# Designing a nanobody against a Bacillales GNAT family acetyltransferase

The starting design is a nanobody (VHH) that meets its target, a GNAT family acetyltransferase from Bacillales, with all three CDR loops and part of its framework.

Target: MWPDRELDYIKLKDDEMGQHYGLFVSDQLVSVISLFIENNEAQFRKFATLAGQQGQGYGSQLLSYTIQQAKQAGVQRIYCNARTEKTGFYSKFGLLPTGDSFVRGGKSYVIMERVYAASSSTSHHDSSSEA

Starting design: QVKLQESGGGLVQPGGSLRLSCASSVPIEGDDYLGWYRQAPGKQRELVAGIYLPTSTRYADSVKGRFTISRDDAKNTVFLQMNSLTTEDTAVYYCNAAFLDGDYLLDYWGQGTQVTVSS

Predicted structure:
Amino acid sequence: MWPDRELDYIKLKDDEMGQHYGLFVSDQLVSVISLFIENNEAQFRKFATLAGQQGQGYGSQLLSYTIQQAKQAGVQRIYCNARTEKTGFYSKFGLLPTGDSFVRGGKSYVIMERVYAASSSTSHHDSSSEA
Amino acid sequence: QVKLQESGGGLVQPGGSLRLSCASSVPIEGDDYLGWYRQAPGKQRELVAGIYLPTSTRYADSVKGRFTISRDDAKNTVFLQMNSLTTEDTAVYYCNAAFLDGDYLLDYWGQGTQVTVSS
Repeated sequence: MWPDRELDYIKLKDDEMGQHYGLFVSDQLVSVISLFIENNEAQFRKFATLAGQQGQGYGSQLLSYTIQQAKQAGVQRIYCNARTEKTGFYSKFGLLPTGDSFVRGGKSYVIMERVYAASSSTSHHDSSSEA
Repeated sequence: QVKLQESGGGLVQPGGSLRLSCASSVPIEGDDYLGWYRQAPGKQRELVAGIYLPTSTRYADSVKGRFTISRDDAKNTVFLQMNSLTTEDTAVYYCNAAFLDGDYLLDYWGQGTQVTVSS
């Protein structure tokens, strides 16, 4: 039998405070993220997945969706404040550590980014392979 | 410990109205994800209405125009106004709240309140 699970990517709100997305699985909200676009750069924040549903790939699916939305908006850079132990996860999405790091609440963070050069990537046949 | 307490369910005739309330033992904040779900006998639990971030709402197609979700943060309460009820609305209704805590959504469910629409 085919699985009856359904994935829905929903823009929950779009206002001056950002574009807020949710991923629903069979009508249940399982992951959320907020995307903030300014000066042709996008920052994502408030990226969280339902505690009982981690490890199912929902966070990865929502982040991939959100990166695609940022690219469609024409941003030249996407970034986040990543926990140092999470850099491997974000690297799968083409984000690379910057030299900017900090400690907050006893936890180490590094700013991770992906830059879309205006002239260097435009000759590719497949823009989705920019990682 | 977070507790959600539903009230307002009961027996009502078709065409009637009910107002469900869900009281939270902790403050409801603007970043919270609040909703009502329902489960009819033999069916999966389904979303009825959600209110996300202070004002953004989402409704199941079957209830649009008849049901309204709202919140009163001063009272830590979420409401579901249900109008023009039909027998298809008979179900146990559950309040759900998901709170953002770092990389996690921590969700909580009420015990459920029965709504029965019958002539």

All structures and binding outcomes here are computed, not measured. Numbering is sequential along each chain, and residues are the binder's unless marked as the target's.

In CDR1, Tyr33 rests on a hydrophobic patch and Asp31 forms a salt bridge with target Lys46. CDR2 covers target Leu12, Lys13, His20 and Phe24, while framework Tyr37 and Leu47 meet target Asp27. CDR3 makes backbone hydrogen bonds with target Thr49 and Ala51. Each design is made from the current lead and compared with it.

## Tyr33His + Ser56Asn

Tyr33 lies against target Leu12, Leu29 and Val32, and CDR2's Ser56 hydrogen-bonds to the backbone of target Leu12. What happens when both change?

Result: Predicted binding is greatly reduced, and no reliable pose emerges. Polar histidine may suit the hydrophobic patch poorly, but the two mutations cannot be separated.

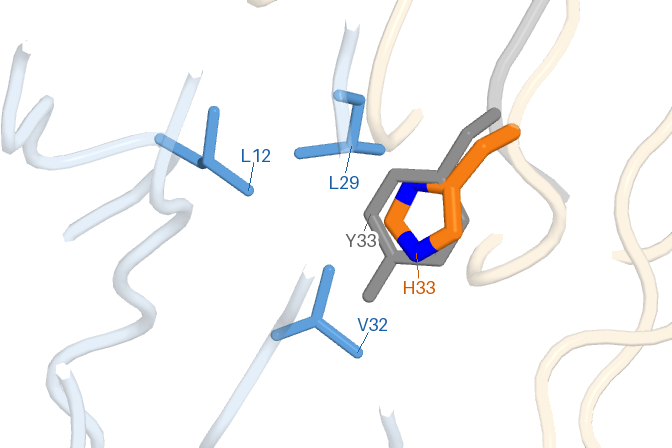
Tyr33His beside target Leu12, Leu29 and Val32, with the old side chain gray, the new one orange and the target blue. Each close-up shows one of several predicted models, with close polar atoms joined by dashes; the text counts only contacts that most of the models share.

## Tyr33Met + Tyr104Thr

Tyr33 covers the hydrophobic patch, and CDR3's Tyr104 touches target Ala51 and Gln54. What does replacing both rings do?

Result: Predicted binding is essentially unchanged, so the starting design stays. Met33 retains target Leu29 and Val32, while Thr104 touches target Ala51 and hydrogen-bonds to target Gln54. Neither position appears to require an aromatic ring.

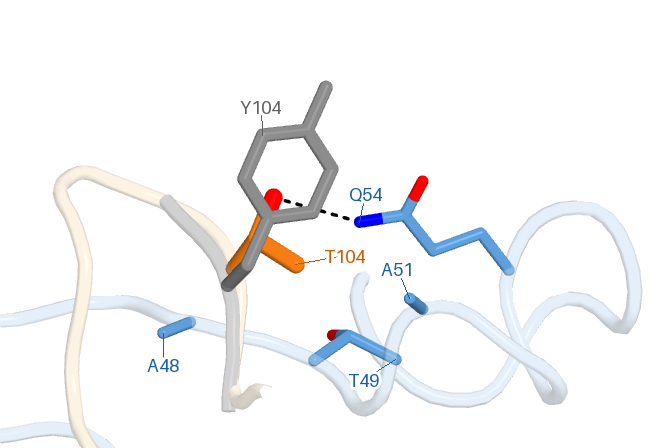
Tyr104Thr near target Ala51 and Gln54.

## Pro54Val

Pro54 in CDR2 only grazes target Lys13. How does valine fare?

Result: Predicted binding improves, and this design becomes the current lead. Val54 has no lasting target contact, though Asp31 gains packing against target Lys46. Removing proline may let the loop settle differently, but the contacts offer no clear explanation.

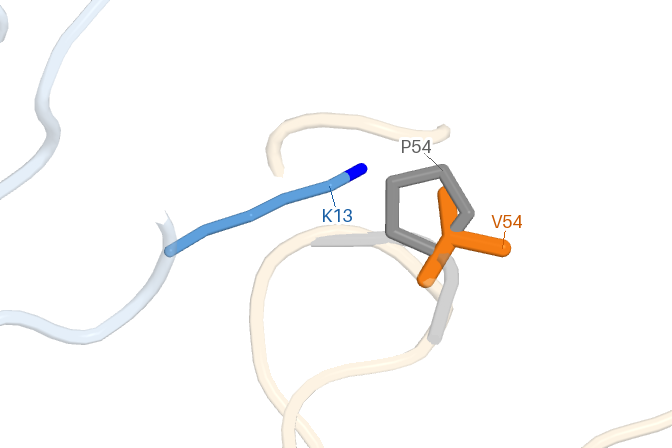
Pro54Val near target Lys13.

## Gly102Leu + Leu105Asn

In CDR3, Gly102 brushes target Phe47 and Ala48, while Leu105 nestles among target Leu29, Val32 and Leu50. What follows from mutating both?

Result: Predicted binding is sharply reduced, with no dependable placement of the binder. A polar amide probably suits those hydrophobic neighbors badly, and leucine at 102 could also strain the loop.

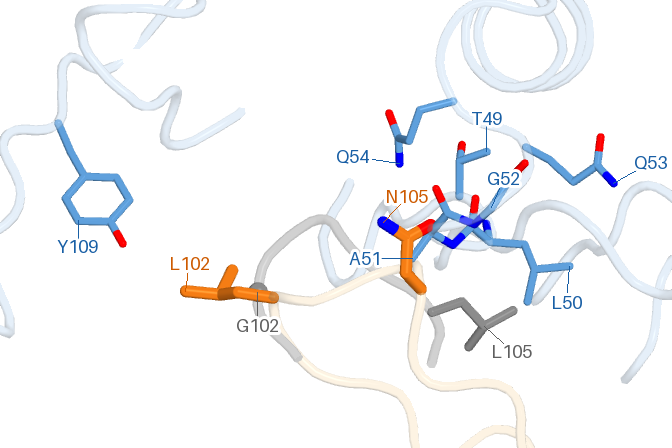
Gly102Leu + Leu105Asn overlaid on the current lead's pose, near target Thr49, Leu50 and Ala51.

## Ser56Asn + Leu105Phe

Ser56 bonds to the backbone of target Leu12, and Leu105 sits among target Leu29, Val32 and Leu50. What do larger side chains do?

Result: There is a large reduction in predicted binding. Asn56 adds a hydrogen bond to the backbone of target Lys11, and Phe105 touches more residues, including target Val30 and Ser31. However, Leu53 loses its backbone hydrogen bond to target Lys13, and Asp31 its packing against target Lys46. The added bulk may shift the binder.

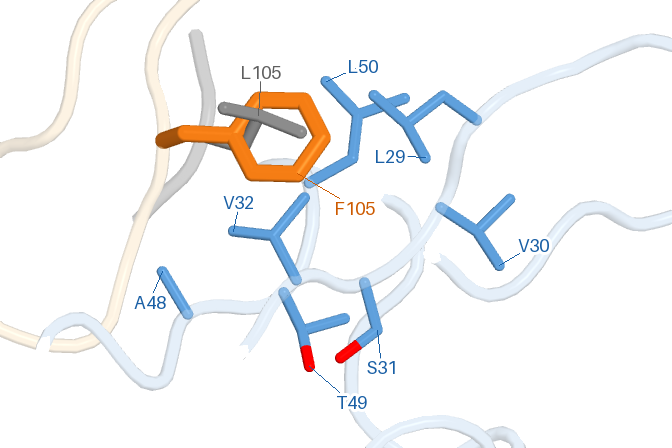
Leu105Phe among target Leu29, Val30, Ser31, Val32 and Leu50.

## Tyr33Gly

Tyr33 spans target Leu12, Leu29 and Val32. What if its side chain is removed?

Result: Predicted binding is reduced. Gly33 makes no stable target contact, although Leu53 now reaches target Leu12. Given the earlier tolerance of methionine, this patch seems to favor a sizeable hydrophobic cover.

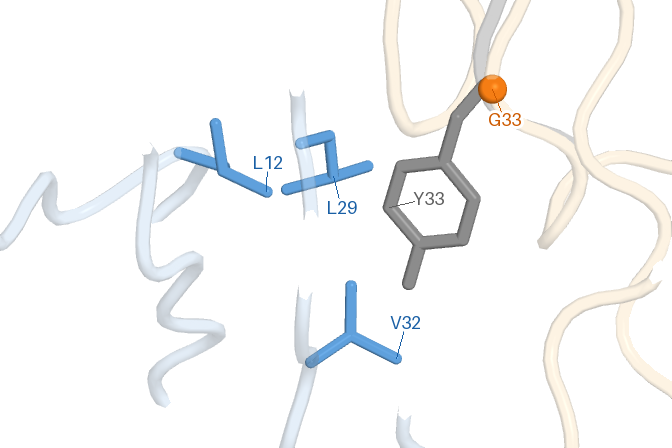
Tyr33Gly beside target Leu12, Leu29 and Val32.

## Leu105Phe

Leu105 contacts target Leu29, Val32 and Leu50. How does phenylalanine do on its own?

Result: This mutation alone greatly reduces predicted binding. Phe105 keeps the backbone bonds to target Thr49 and Ala51 and again touches more of the target. The rigid ring probably crowds the site, so broader contact need not mean a better fit.

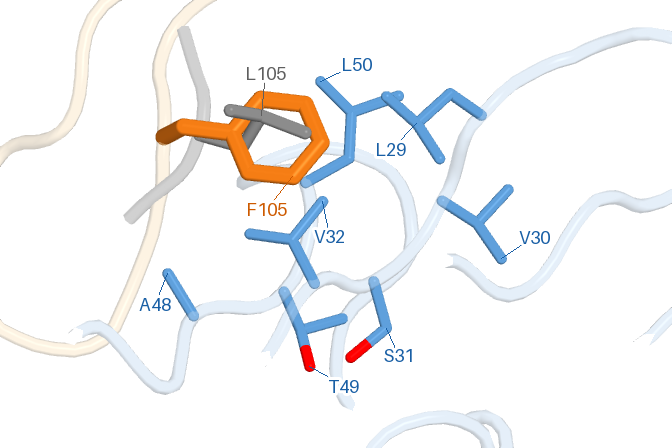
Leu105Phe among target Leu29, Val32, Ala48 and Leu50.

## Gly102Arg + Leu105Gly

Gly102 skims target Phe47 and Ala48, and Leu105 occupies the hydrophobic site. What if one gains a side chain and the other loses one?

Result: Predicted binding is severely reduced, and the pose is uncertain. Glycine would leave the site empty, a plausible cause, though Arg102 may contribute.

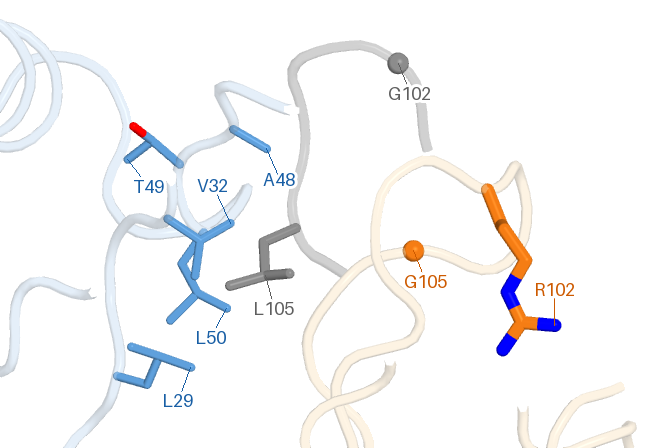
Gly102Arg + Leu105Gly overlaid on the current lead's pose, near target Leu29, Val32 and Leu50.

## Ser56Asn + Gly102Pro

Ser56 bonds to the backbone of target Leu12, while Gly102 lightly touches target Phe47 and Ala48. How do asparagine and proline compare?

Result: The pair reduces predicted binding. Asn56 keeps its bond, but Leu53 loses the one to target Lys13. Asp103 gives up its backbone bond to target Thr49 and trades its salt bridge with target Lys86 for bridges with target Arg83 and Lys107. Proline may redirect CDR3, though its effect is not isolated.

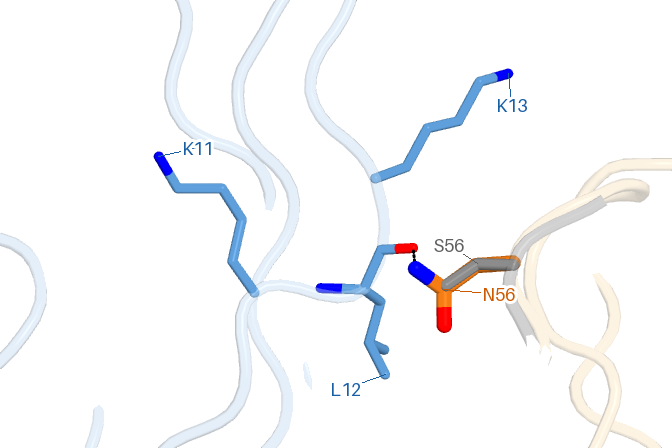
Ser56Asn beside target Lys11, Leu12 and Lys13.

## Tyr104Ser

Tyr104 leans on target Ala51 and Gln54. What does a small polar residue do here?

Result: Predicted binding stays about the same, and the mutation is not kept. Ser104 and the Asp103 backbone both hydrogen-bond to target Gln54, perhaps offsetting the lost packing.

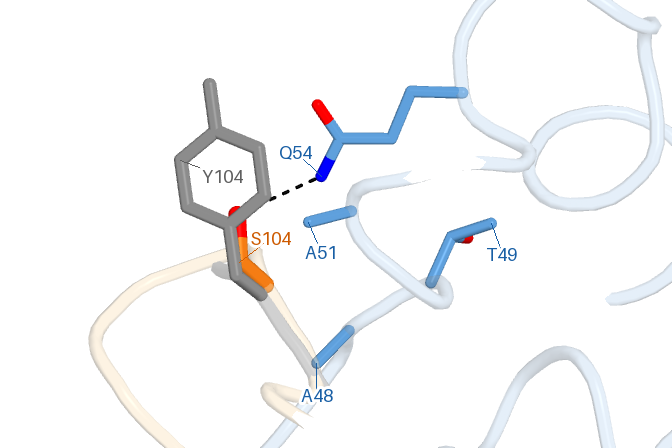
Tyr104Ser near target Ala51 and Gln54.

## Tyr104Thr + Asp107Pro

Tyr104 touches target Ala51 and Gln54, and Asp107, also in CDR3, rests against target Leu50. What does this pairing do?

Result: Predicted binding is improved, and both mutations join Val54 in the current lead. Thr104 hydrogen-bonds to target Gln54 and still touches target Ala51, while Pro107 lies against target Leu50. Proline may suit that nonpolar neighbor better than a charge does, or stiffen the loop, but neither mutation can take sole credit.

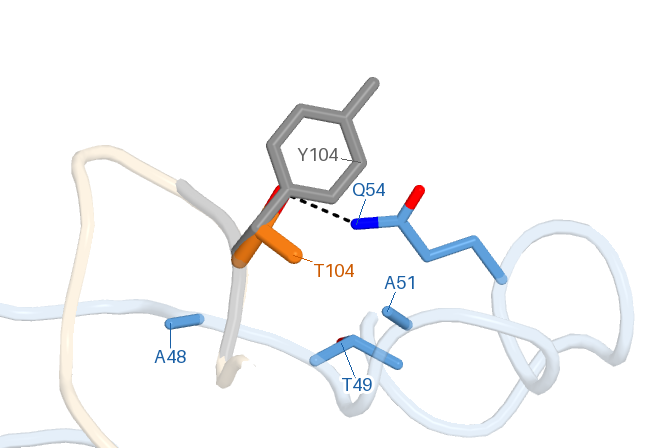
Tyr104Thr near target Ala48, Thr49, Ala51 and Gln54.

## Asp103Ile + Thr104Leu

Asp103 forms a salt bridge with target Lys86 and backbone bonds to target Thr49 and Gln54. Thr104 contacts target Ala51 and Gln54. What if both become hydrophobic?

Result: Predicted binding holds roughly level, and the current lead stays. Ile103 keeps only the backbone bond to target Thr49, and Leu104 makes just glancing contacts. The lost polar interactions may be worth little because water competes for them.

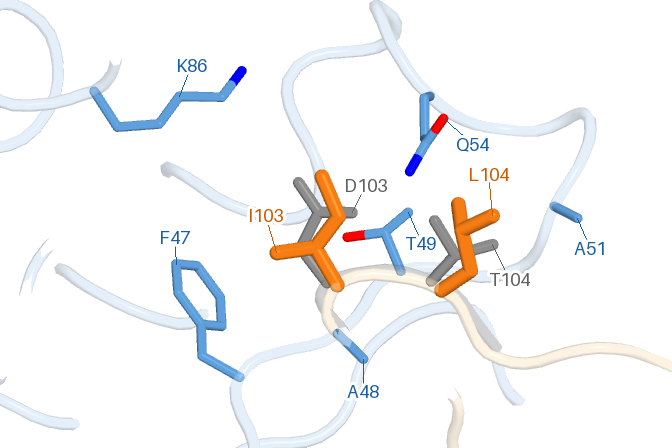
Asp103Ile + Thr104Leu near target Thr49, Ala51, Gln54 and Lys86.

## Gly30Ser

Gly30 in CDR1 has no regular partner on the target. What does serine do there?

Result: Predicted binding is effectively unchanged, so glycine stays. Ser30 finds no partner either, and Arg58 loses contact with target Ile10 at no evident cost.

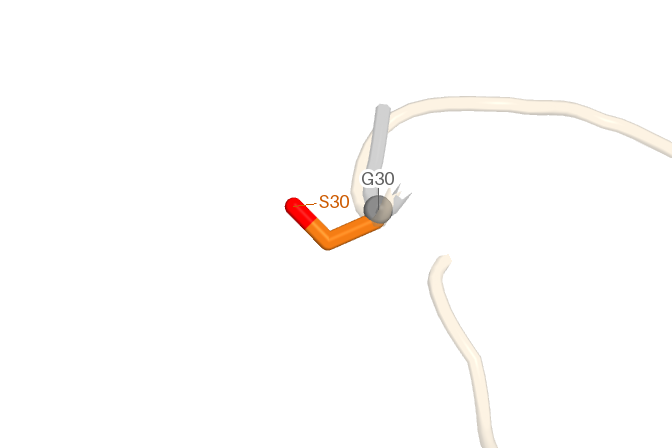
Gly30Ser, with no target residue close enough to draw.

## Ile28Leu + Ala98Leu

Neither Ile28 in CDR1 nor Ala98 in CDR3 consistently touches the target. What happens with leucine at both?

Result: The pair improves predicted binding and is carried forward. Leu28 still has no steady contact, but Leu98 reaches target Leu29 and Leu50. Leu47 gains a backbone hydrogen bond to target Asp27, and Leu105 gains contact with target Ala48. Wider hydrophobic packing is a likely reason, although Leu98 is not tested alone.

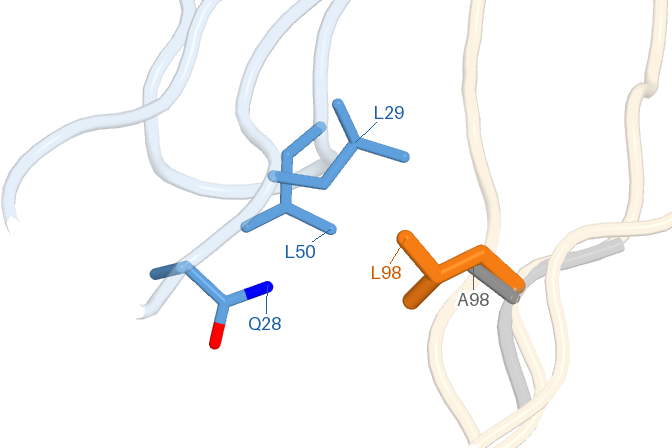
Ala98Leu beside target Gln28, Leu29 and Leu50.

## Asp103Glu + Leu105Gln

Asp103 pairs with target Lys86, and Leu105 lies against target Val32, Ala48, Thr49 and Leu50. How do longer polar side chains fare?

Result: Predicted binding is reduced. The backbone bonds survive, but the salt bridge disappears, Gln105 packs only against target Val32 and Leu50, and Leu98 loses target Leu50. Since losing that bridge is tolerated in the Ile103 design, polarity at 105 seems the likelier cause.

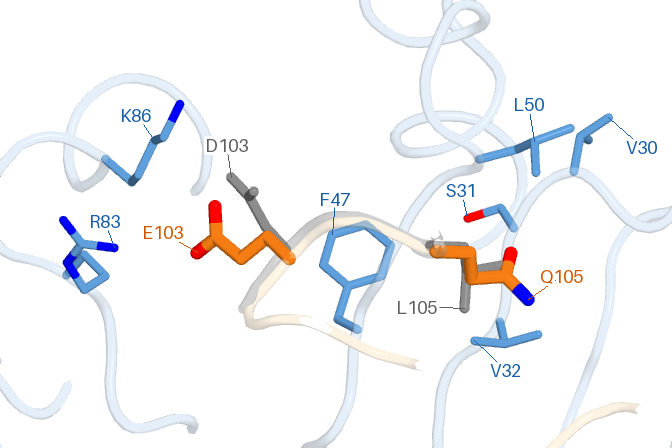
Asp103Glu + Leu105Gln near target Val32, Leu50 and Lys86.

## Leu53Ile + Leu100Arg

Leu53 in CDR2 contacts target Lys13 and His20, and Leu100 in CDR3 touches target Lys46. What do an isomer and a positive charge do?

Result: There is no appreciable change in predicted binding, and neither mutation is kept. Ile53 preserves leucine's contacts, Arg100 touches target Lys46 and Ala48, and Ser56 gains contact with target Lys13. Arginine's long aliphatic stem may stand in for leucine.

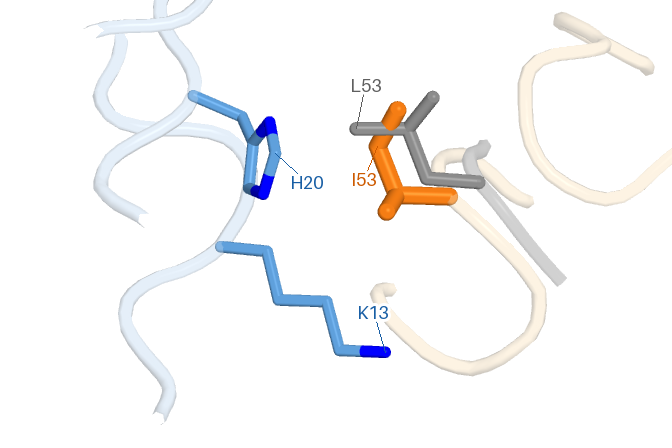
Leu53Ile beside target Lys13 and His20.

## Which design comes out best?

The best design carries Ile28Leu + Pro54Val + Ala98Leu + Tyr104Thr + Asp107Pro. Its predicted binding is greatly improved over the start, and its interface is modelled with confidence.

Final design: QVKLQESGGGLVQPGGSLRLSCASSVPLEGDDYLGWYRQAPGKQRELVAGIYLVTSTRYADSVKGRFTISRDDAKNTVFLQMNSLTTEDTAVYYCNALFLDGDTLLPYWGQGTQVTVSS

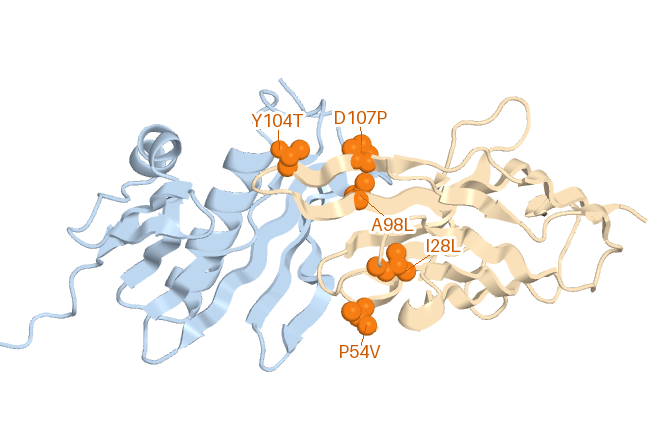
The final complex, with the target pale blue, the binder pale orange and the mutated side chains as orange spheres.

## What does this target want from a binder?

The predictions favor well-fitted hydrophobic cover over target Leu12, Leu29, Val32 and Leu50. That means leucine at binder position 105 and a large, mostly nonpolar residue at 33, either tyrosine or apparently methionine. Leu98 and Pro107 share this surface, though each arrives with a second mutation. Valine is favored over proline at 54, for unclear reasons.

The best model also keeps backbone bonds from 103 and 105 to target Thr49 and Ala51, packing by Tyr52 and Leu53, and framework contacts with target Asp27. Side chains at 30, 53, 100, 103 and 104 allow some variation.

The predictions argue against glycine at 33 and phenylalanine at 105. Designs with glycine or a polar residue at 105, asparagine at 56, or a replacement for Gly102 also fare worse, although those mutations appear only in pairs.